Substitutions in a minibinder against a spider Ig-like domain

The starting design is a 77-residue minibinder that lays its first strand alongside a strand of its target, an Ig-like domain-containing protein from Araneoidea (possibly just one domain of that protein). All structures and binding outcomes here are computed from modeled complexes, not measured.

Target sequence: MKTVQFECEAKGSRPPAIISWRKGSYKLKNAETRVSAQGNVTTSTLTITATSDDNGKFLYCQADNPAIPGSAIEDGWKLDVHCR

Starting design: REPAPEMILIYVRLRRIDPGPRDRLTALEVWIRRYPDGRPELDAYRLVVEGASPEERRRAERRARRQIARIRAALAR

Modelled complex:
């Protein structure tokens, strides 16, 4: 069991992007989010405890522009959790 | 006289910062044109990948292709 921290950054969206996280299909709710003073950069930091059950799952962050439904984009990181 | 569209850049970067940074830049930049009547249209996109393994690059490319197709379909509705 290992604690891992990730950061997701979204730029340029107007209005500012809403960042959400998921592991596999499971939505995660323990992230801290900040928006820059100019409103053009949104940063979210997520801390997770990775277990062997997570090995091979993808951690995703998704940036959604709330004014343009369907415009969401995401990036993923494959979790590589070894042994027990 | 063509209306001036609003261009919305969406850029996403995911990286690990603890137990220690592994800098990987994978960013999908998407420019969406929004006409004065509110109708959105995908204008352009670009995938930027730096510091990624060959496998990570291929995965990012496949994901970008799927995401752009999804966006085009969603905006056409």
């Amino acid at each position: 069991m290992k604690t891992v921290q990730f950061e997701c950054e979204a730029k340029g969206s107007r209005p500012p992007a809403i960042i959400s996280w998921r592991k596999g299909s499971y939505k995660l709710k323990n992230a801290e989010t900040r928006v820059s003073a100019q409103g053009n950069v949104t940063t979210s930091t997520l801390t997770i405890t990775a277990t062997s059950d997570d090995n091979g799952k993808f951690l995703y962050c998704q940036a959604d522009n709330p004014a343009i439904p369907g415009s969401a984009i995401e990036d993923g990181w494959k979790l590589d959790v070894h042994c027990r | 006289r063509e209306p001036a569209p609003e261009m919305i850049l969406i850029y996403v970067r995911l990286r690990r910062i603890d137990p220690g940074p592994r800098d990987r830049l994978t960013a999908l930049e998407v420019w969406i044109r929004r006409y004065p009547d509110g109708r959105p249209e995908l204008d352009a996109y670009r995938l930027v990948v730096e510091g990624a393994s060959p496998e990570e690059r291929r995965r990012a490319e496949r994901r970008a292709r799927r995401q752009i197709a999804r966006i085009r379909a969603a905006l056409a509705r």

Binder Arg13, Arg15 and Ile17 form backbone hydrogen bonds with target Glu9, Glu7 and Gln5. The binder's second strand and helix cover the target's stretch from Ile68 to Trp77. Every substitution is in the binder, and each variant is compared with the template, the best design up to that point.

1. Problem: Estimate whether isoleucine 10 to tyrosine improves, impairs or maintains binding. Solution: It likely improves binding, and this variant becomes the template. Isoleucine packs only against target Ile73. Tyrosine also reaches target Ser13, Asn65 and Ser71, hydrogen bonding to Ser71 and the Asn65 backbone. A long ring with a polar tip seems to suit this partly polar site, although binder Arg24 loses its salt bridge to target Asp75.

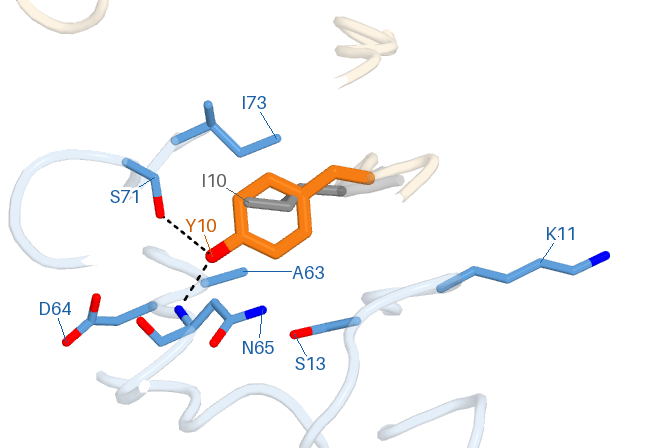
Isoleucine 10 (gray, old) to tyrosine (orange, new), with target residues (blue) including Ser13, Asn65, Ser71 and Ile73. Throughout, dashed lines are the polar contacts of just the one model drawn; the discussion ignores those that don't recur across predictions.

2. Problem: Is predicted binding worse or better with leucine 14 to phenylalanine plus isoleucine 32 to tryptophan? Solution: Worse, so the template stays. Phe14 keeps much of leucine's packing, including target Phe6, Trp21 and Trp77, but loses the backbone hydrogen bond to target Asp75. On the second strand, Trp32 retains target Ile68 and adds Ser71. Binder Asp18 also loses its backbone pairing with target Gln5. Neither substitution can be blamed individually.

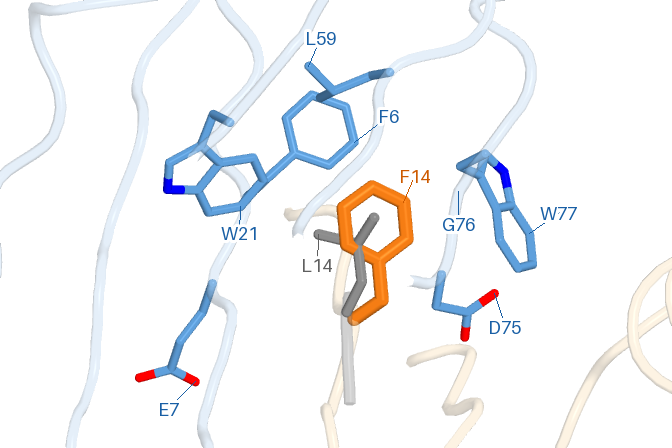
Leucine 14 to phenylalanine, with target Phe6, Trp21, Leu59 and Trp77.

3. Problem: Gain, loss or no change from tyrosine 11 to threonine, leucine 14 to phenylalanine, isoleucine 17 to proline and valine 30 to leucine? Solution: A predicted gain, and all four carry forward. Phe14 now sits differently, against target Cys8, Cys61, Ile73, Glu74, Asp75 and Trp77. Thr11 keeps the backbone pairing with target Lys11, Pro17 only grazes target Gln5, and Leu30 still meets target Ile73. The reseated ring may help, but its contribution is not isolated.

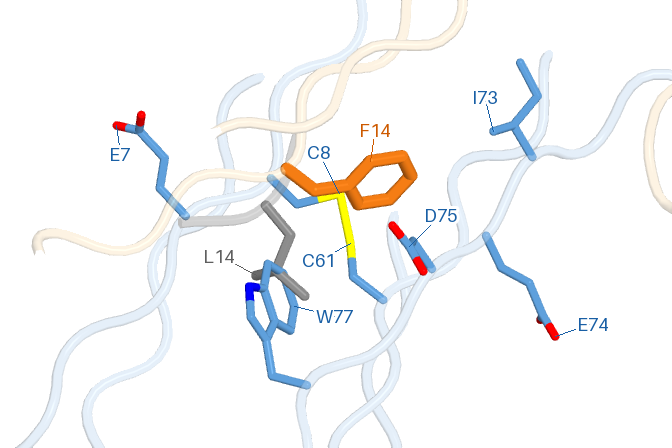
Leucine 14 to phenylalanine, with target Cys8, Cys61, Ile73 and Trp77.

4. Problem: Does a variant with threonine 11 to aspartate, valine 12 to isoleucine, phenylalanine 14 to tryptophan and proline 17 to glutamine lose or gain affinity? Solution: It is predicted to lose affinity and is set aside. Trp14 hydrogen bonds to target Asp75 but gives up target Cys61, Ile73 and Glu74, while Ile12 leaves target Ala10. Asp11 keeps its backbone pairing, and Gln17 restores one with target Gln5. The lost packing may outweigh the new bonds.

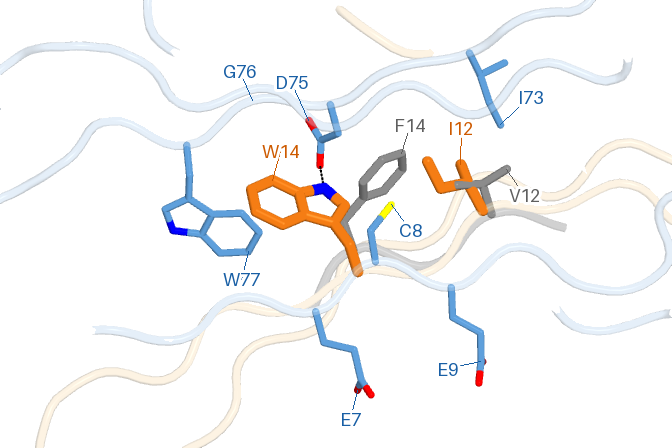
Phenylalanine 14 to tryptophan and valine 12 to isoleucine, with target Cys8, Ile73, Asp75 and Trp77.

5. Problem: True or false: valine 12 to aspartate, arginine 15 to alanine, arginine 63 to glutamate and isoleucine 71 to valine together weaken binding. Solution: True, as modeled; the template stands. The binder shifts, and Asp12 lies near the like charge of target Glu7. The salt bridges from Arg15 to target Glu7 and from Arg63 to target Asp75 disappear, and Val71 only brushes target Ser71. Making the binder more negative opposite these acidic residues plausibly hurts.

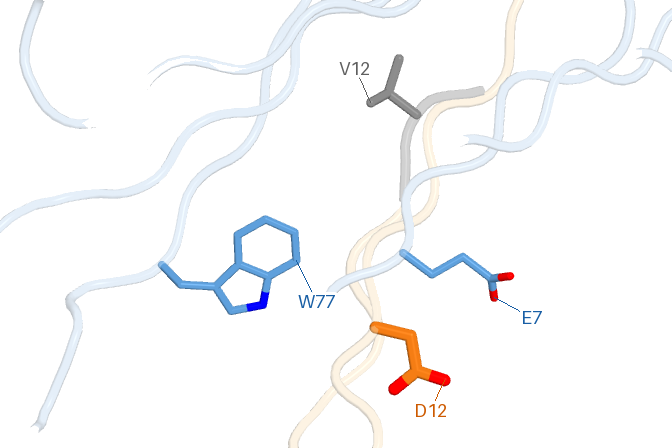
Valine 12 to aspartate, with target Glu7 and Trp77 and the old binder overlaid on the new pose.

6. Problem: Estimate the effect on binding of leucine 25 to serine with alanine 44 to glycine. Solution: They likely impair it and are not kept. These positions, on the second and third strands, make no steady target contact before or after. Binder Arg13 loses a salt bridge to target Glu9, but the contacts offer no clear cause. Glycine might loosen the binder's own sheet.

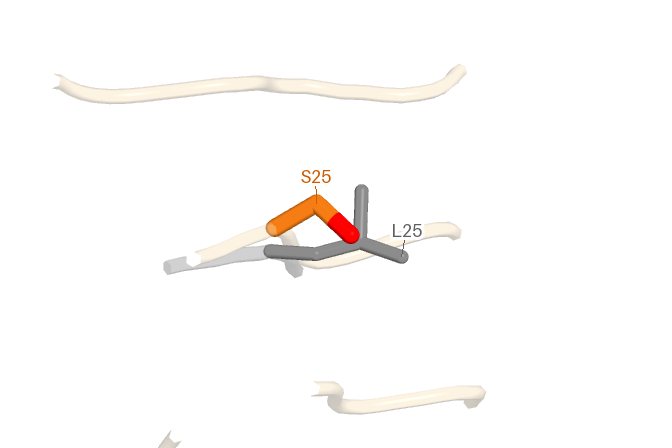
Leucine 25 to serine, with no target residue near enough to show.

7. Problem: Is binding worse or better with arginine 13 to leucine, phenylalanine 14 to valine, leucine 28 to glutamate and leucine 75 to lysine? Solution: Far worse by prediction, leaving the template in place. No reliable bound arrangement emerges. In the template, Arg13 forms a salt bridge with target Glu9, Phe14 packs broadly, Leu28 rests on target Ile73 and Leu75 grazes target Ile68. Shrinking the ring and putting charge beside nonpolar residues could both contribute.

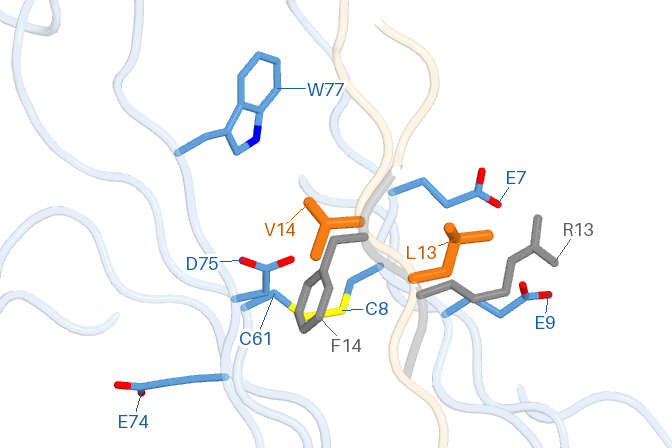
Phenylalanine 14 to valine and arginine 13 to leucine, with target Cys8, Glu9, Cys61 and Trp77.

8. Problem: Gain, loss or no change from proline 3 to alanine and valine 12 to alanine? Solution: A computed gain, giving a new template. Position 3, in a loop, has no steady target contact either way. Ala12 keeps target Ile73 but releases Ala10 and Ala63, while binder Gln67 gains packing on Ile73. A smaller side chain may let its neighbors settle, though the two substitutions are not separated.

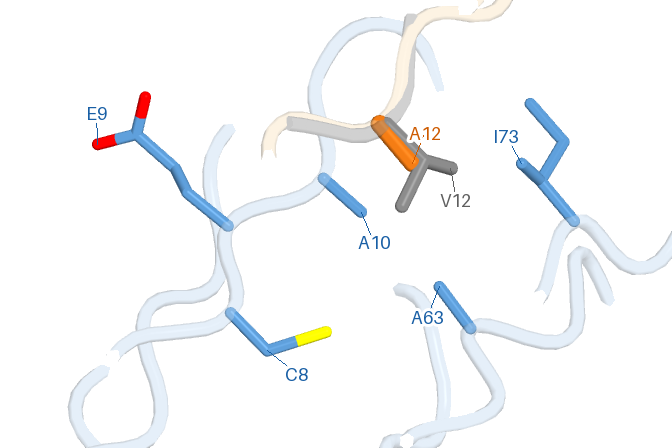
Valine 12 to alanine, with target Ala10, Ala63 and Ile73.

9. Problem: Does leucine 9 to alanine cost affinity or add it? Solution: It is predicted to cost a great deal and is dropped. The model finds no dependable placement for the binder. Leu9 only skims target Lys11 and Gly12, so its contacts do not explain the loss. It may instead support the shape of the first strand.

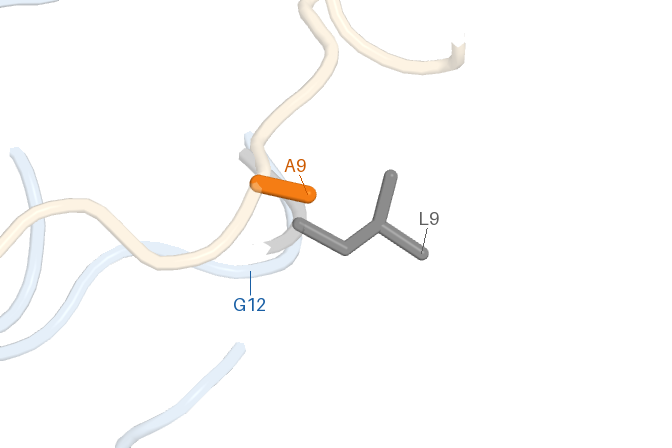
Leucine 9 to alanine, with target Gly12.

10. Problem: True or false: the tyrosine 10 to threonine variant binds less tightly than the template. Solution: True, it is predicted to bind far less tightly, so tyrosine stays. Tyr10 packs against target Ala10, Ser13, Asn65 and Ile73 and hydrogen bonds to the target Ala63 backbone. Threonine keeps only Ile73, and binder Phe14 loses target Ile73, Glu74 and Asp75. Like the original isoleucine, threonine appears too short to span the site.

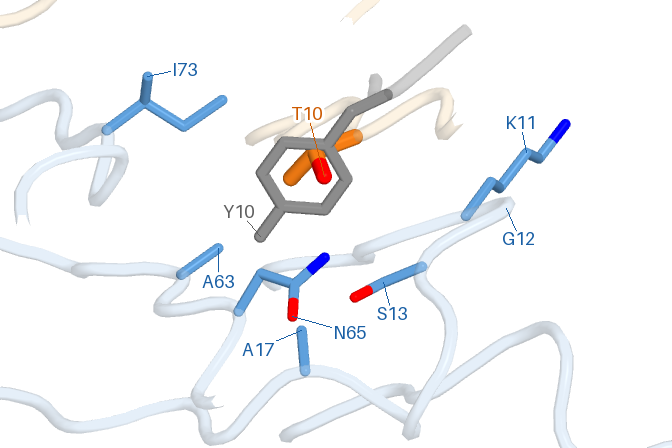
Tyrosine 10 to threonine, with target Ser13, Ala63, Asn65 and Ile73.

11. Problem: Estimate how binding responds to tyrosine 10 to arginine, threonine 11 to leucine, alanine 12 to leucine and arginine 65 to glutamate. Solution: It is likely impaired severely, and none is kept. Arg10 makes only glancing contact, Leu11 loses the backbone pairing with target Lys11, and Leu12 leaves target Ile73. Helix position 65 has no steady target contact in either form. Arginine has length, but seemingly cannot replace the ring's packing; the other substitutions may share the blame.

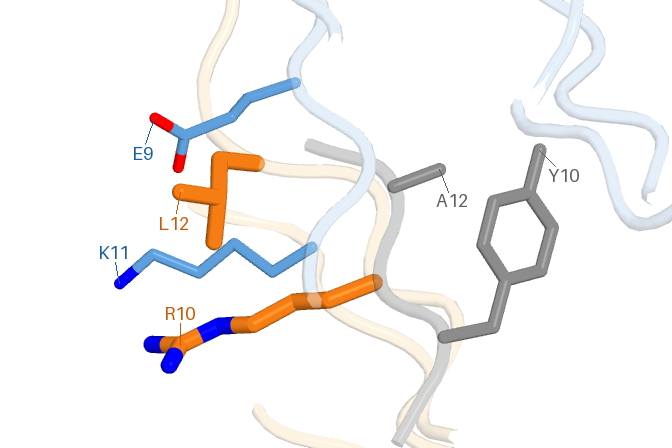
Tyrosine 10 to arginine and alanine 12 to leucine, with target Glu9 and Lys11 and the old binder overlaid on the new pose.

12. Problem: Is binding worse or better with tyrosine 10 to threonine plus arginine 70 to tryptophan? Solution: Much worse in the model, so the template remains. Thr10 again holds only target Ile73. In the helix, Trp70 loses arginine's hydrogen bond to the target Ala72 backbone and just brushes target Gly70. Threonine alone causes a large loss in variant 10, so tryptophan's effect is uncertain.

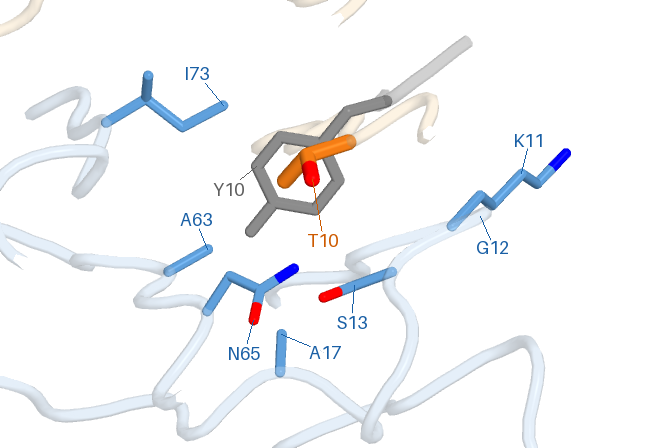
Tyrosine 10 to threonine, with target Ser13, Ala17, Asn65 and Ile73.

13. Problem: Gain, loss or no change from phenylalanine 14 to tyrosine, arginine 34 to tryptophan, glutamine 67 to asparagine and isoleucine 71 to leucine? Solution: A large predicted loss; all are discarded. The binder moves, leaving Tyr14 in faint contact with target Phe6 and Glu7. Trp34 trades a hydrogen bond to the target Ala67 backbone for packing on target Ile68, while Asn67 and Leu71 largely preserve the old contacts. The added hydroxyl may fit poorly where phenylalanine sits, but it is not tested alone.

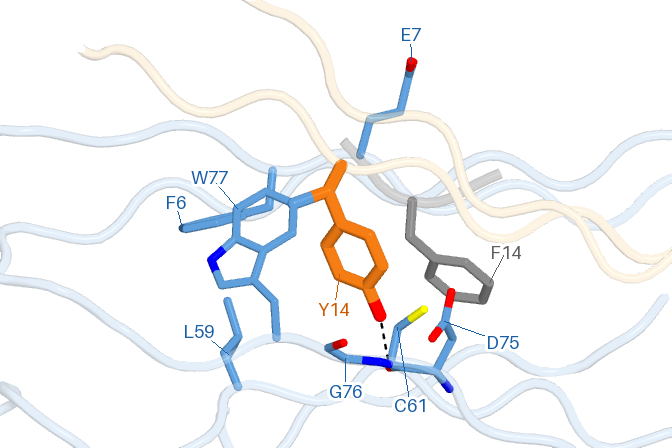
Phenylalanine 14 to tyrosine, with target Phe6, Glu7, Cys61 and Trp77 and the old binder overlaid on the new pose.

14. Problem: Is affinity lost or gained with leucine 25 to serine, glutamate 41 to valine, isoleucine 68 to valine and arginine 77 to glutamine? Solution: It is predicted to be gained, and this variant becomes the template. None of these positions contacts the target steadily, before or after. Binder Arg13 no longer sits near the like charge of target Lys11, but the contacts explain little else. Ser25 also appears in variant 6, so its effect either depends on its partners or is outweighed by them.

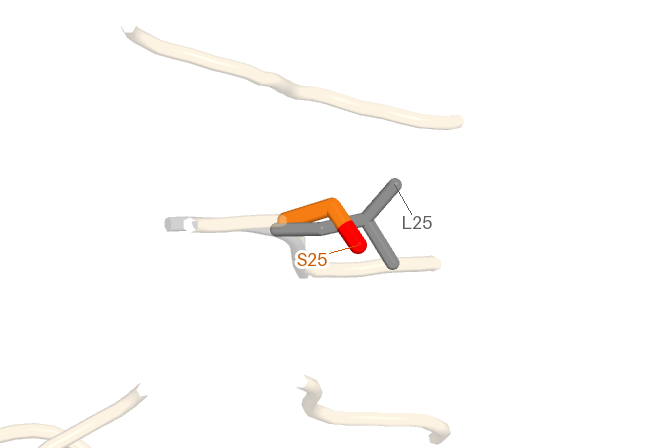
Leucine 25 to serine, with no target residue in range.

15. Problem: True or false: proline 36 to glutamate loosens binding. Solution: True, predicted binding is far weaker, and proline stays. Neither residue at this loop position touches the target steadily, yet the binder shifts. Binder Thr11 and Arg13 lose their backbone pairing with target Lys11 and Glu9. Proline's rigidity may hold the loop in a shape that positions the strands.

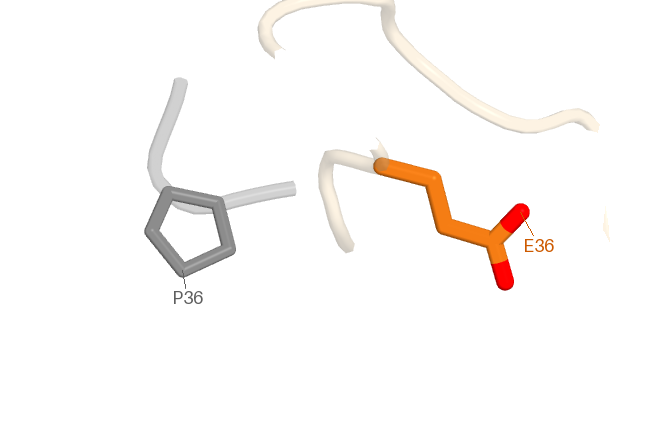
Proline 36 to glutamate, with the old binder overlaid on the new pose and no target residue nearby.

16. Problem: Estimate the combined effect of phenylalanine 14 to arginine, leucine 30 to phenylalanine, arginine 70 to threonine and isoleucine 71 to threonine. Solution: They likely impair binding greatly and are not adopted. In a shifted pose, Arg14 replaces the ring's broad packing with a hydrogen bond to target Gln5. Phe30 keeps target Ile73, but Thr70 loses the bond to target Ala72 and Thr71 only grazes target Ser71. Weaker grip from both strand and helix may be responsible.

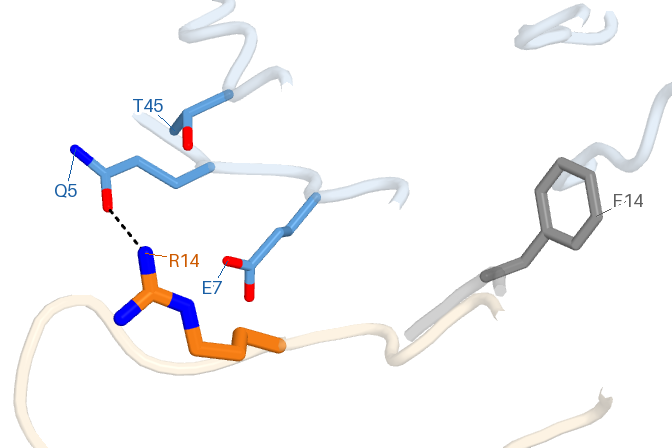
Phenylalanine 14 to arginine, with target Gln5, Glu7 and Thr45 and the old binder overlaid on the new pose.

17. Problem: Is binding worse or better with phenylalanine 14 to arginine alone? Solution: Far worse, the model predicts, so phenylalanine stays. The binder is displaced: Arg14 lies against target Val4, Phe6 and Trp77, away from Cys8 and Cys61, and binder Tyr10 loses target Ser13 and Ala63. This substitution suffices for a large loss, probably because a flexible, charged side chain suits the ring's largely nonpolar seat poorly.

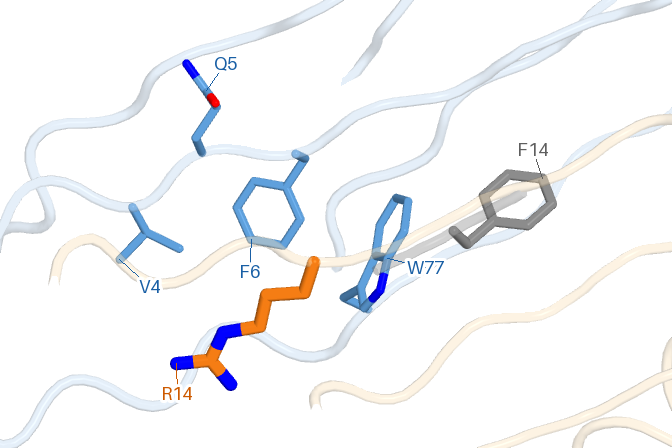
Phenylalanine 14 to arginine, with target Val4, Phe6 and Trp77 and the old binder overlaid on the new pose.

18. Problem: Gain, loss or no change from aspartate 23 to glycine and aspartate 43 to valine? Solution: Essentially no predicted change, and the template is retained. Neither strand position has a steady target contact before or after. Binder Tyr10 and Leu75 pick up packing on target Ala10 and Gly70, respectively, without evident benefit.

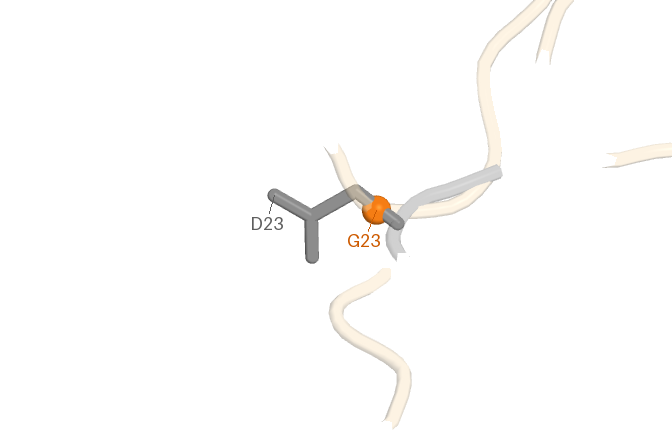
Aspartate 23 to glycine, with no target residue close enough to draw.

The best design overall is variant 14, which also carries the substitutions of variants 1, 3 and 8. Its interface is modeled with confidence, and it is predicted to bind far better than the starting design.

Final design: REAAPEMILYTARFRRPDPGPRDRSTALELWIRRYPDGRPVLDAYRLVVEGASPEERRRAERRARRQVARIRAALAQ

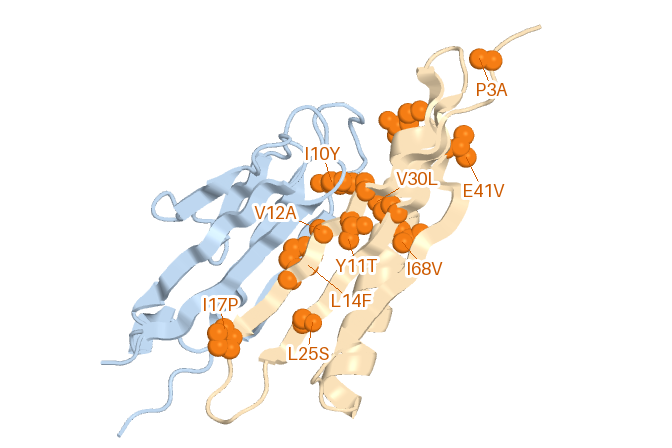
The final complex, with the target pale blue, the binder pale orange and side chains that differ from the start as orange spheres.

For this target, the predictions favor a binder strand whose positions 11, 13 and 15 pair through the backbone with target Lys11, Glu9 and Glu7. Two aromatic side chains anchor it: Tyr10, packing and hydrogen bonding around target Ala63 and Asn65, and Phe14, seated against target Cys8, Cys61 and Trp77. Between them, a small nonpolar residue such as Ala12 is favored, though that evidence comes from combined substitutions.

Around this strand, the favored design covers target Ile73 and Ile68 with nonpolar Leu28, Leu30 and Ile32. Its arginines at 13, 15 and 63 meet target Glu7 and Asp75, and its Gln67 and Arg70 hydrogen bond to the target backbone. The predictions argue against short side chains at position 10, charge at 14, and probably acidic residues facing the target's acids. They also favor keeping Leu9 and Pro36, which matter despite making little or no contact with the target.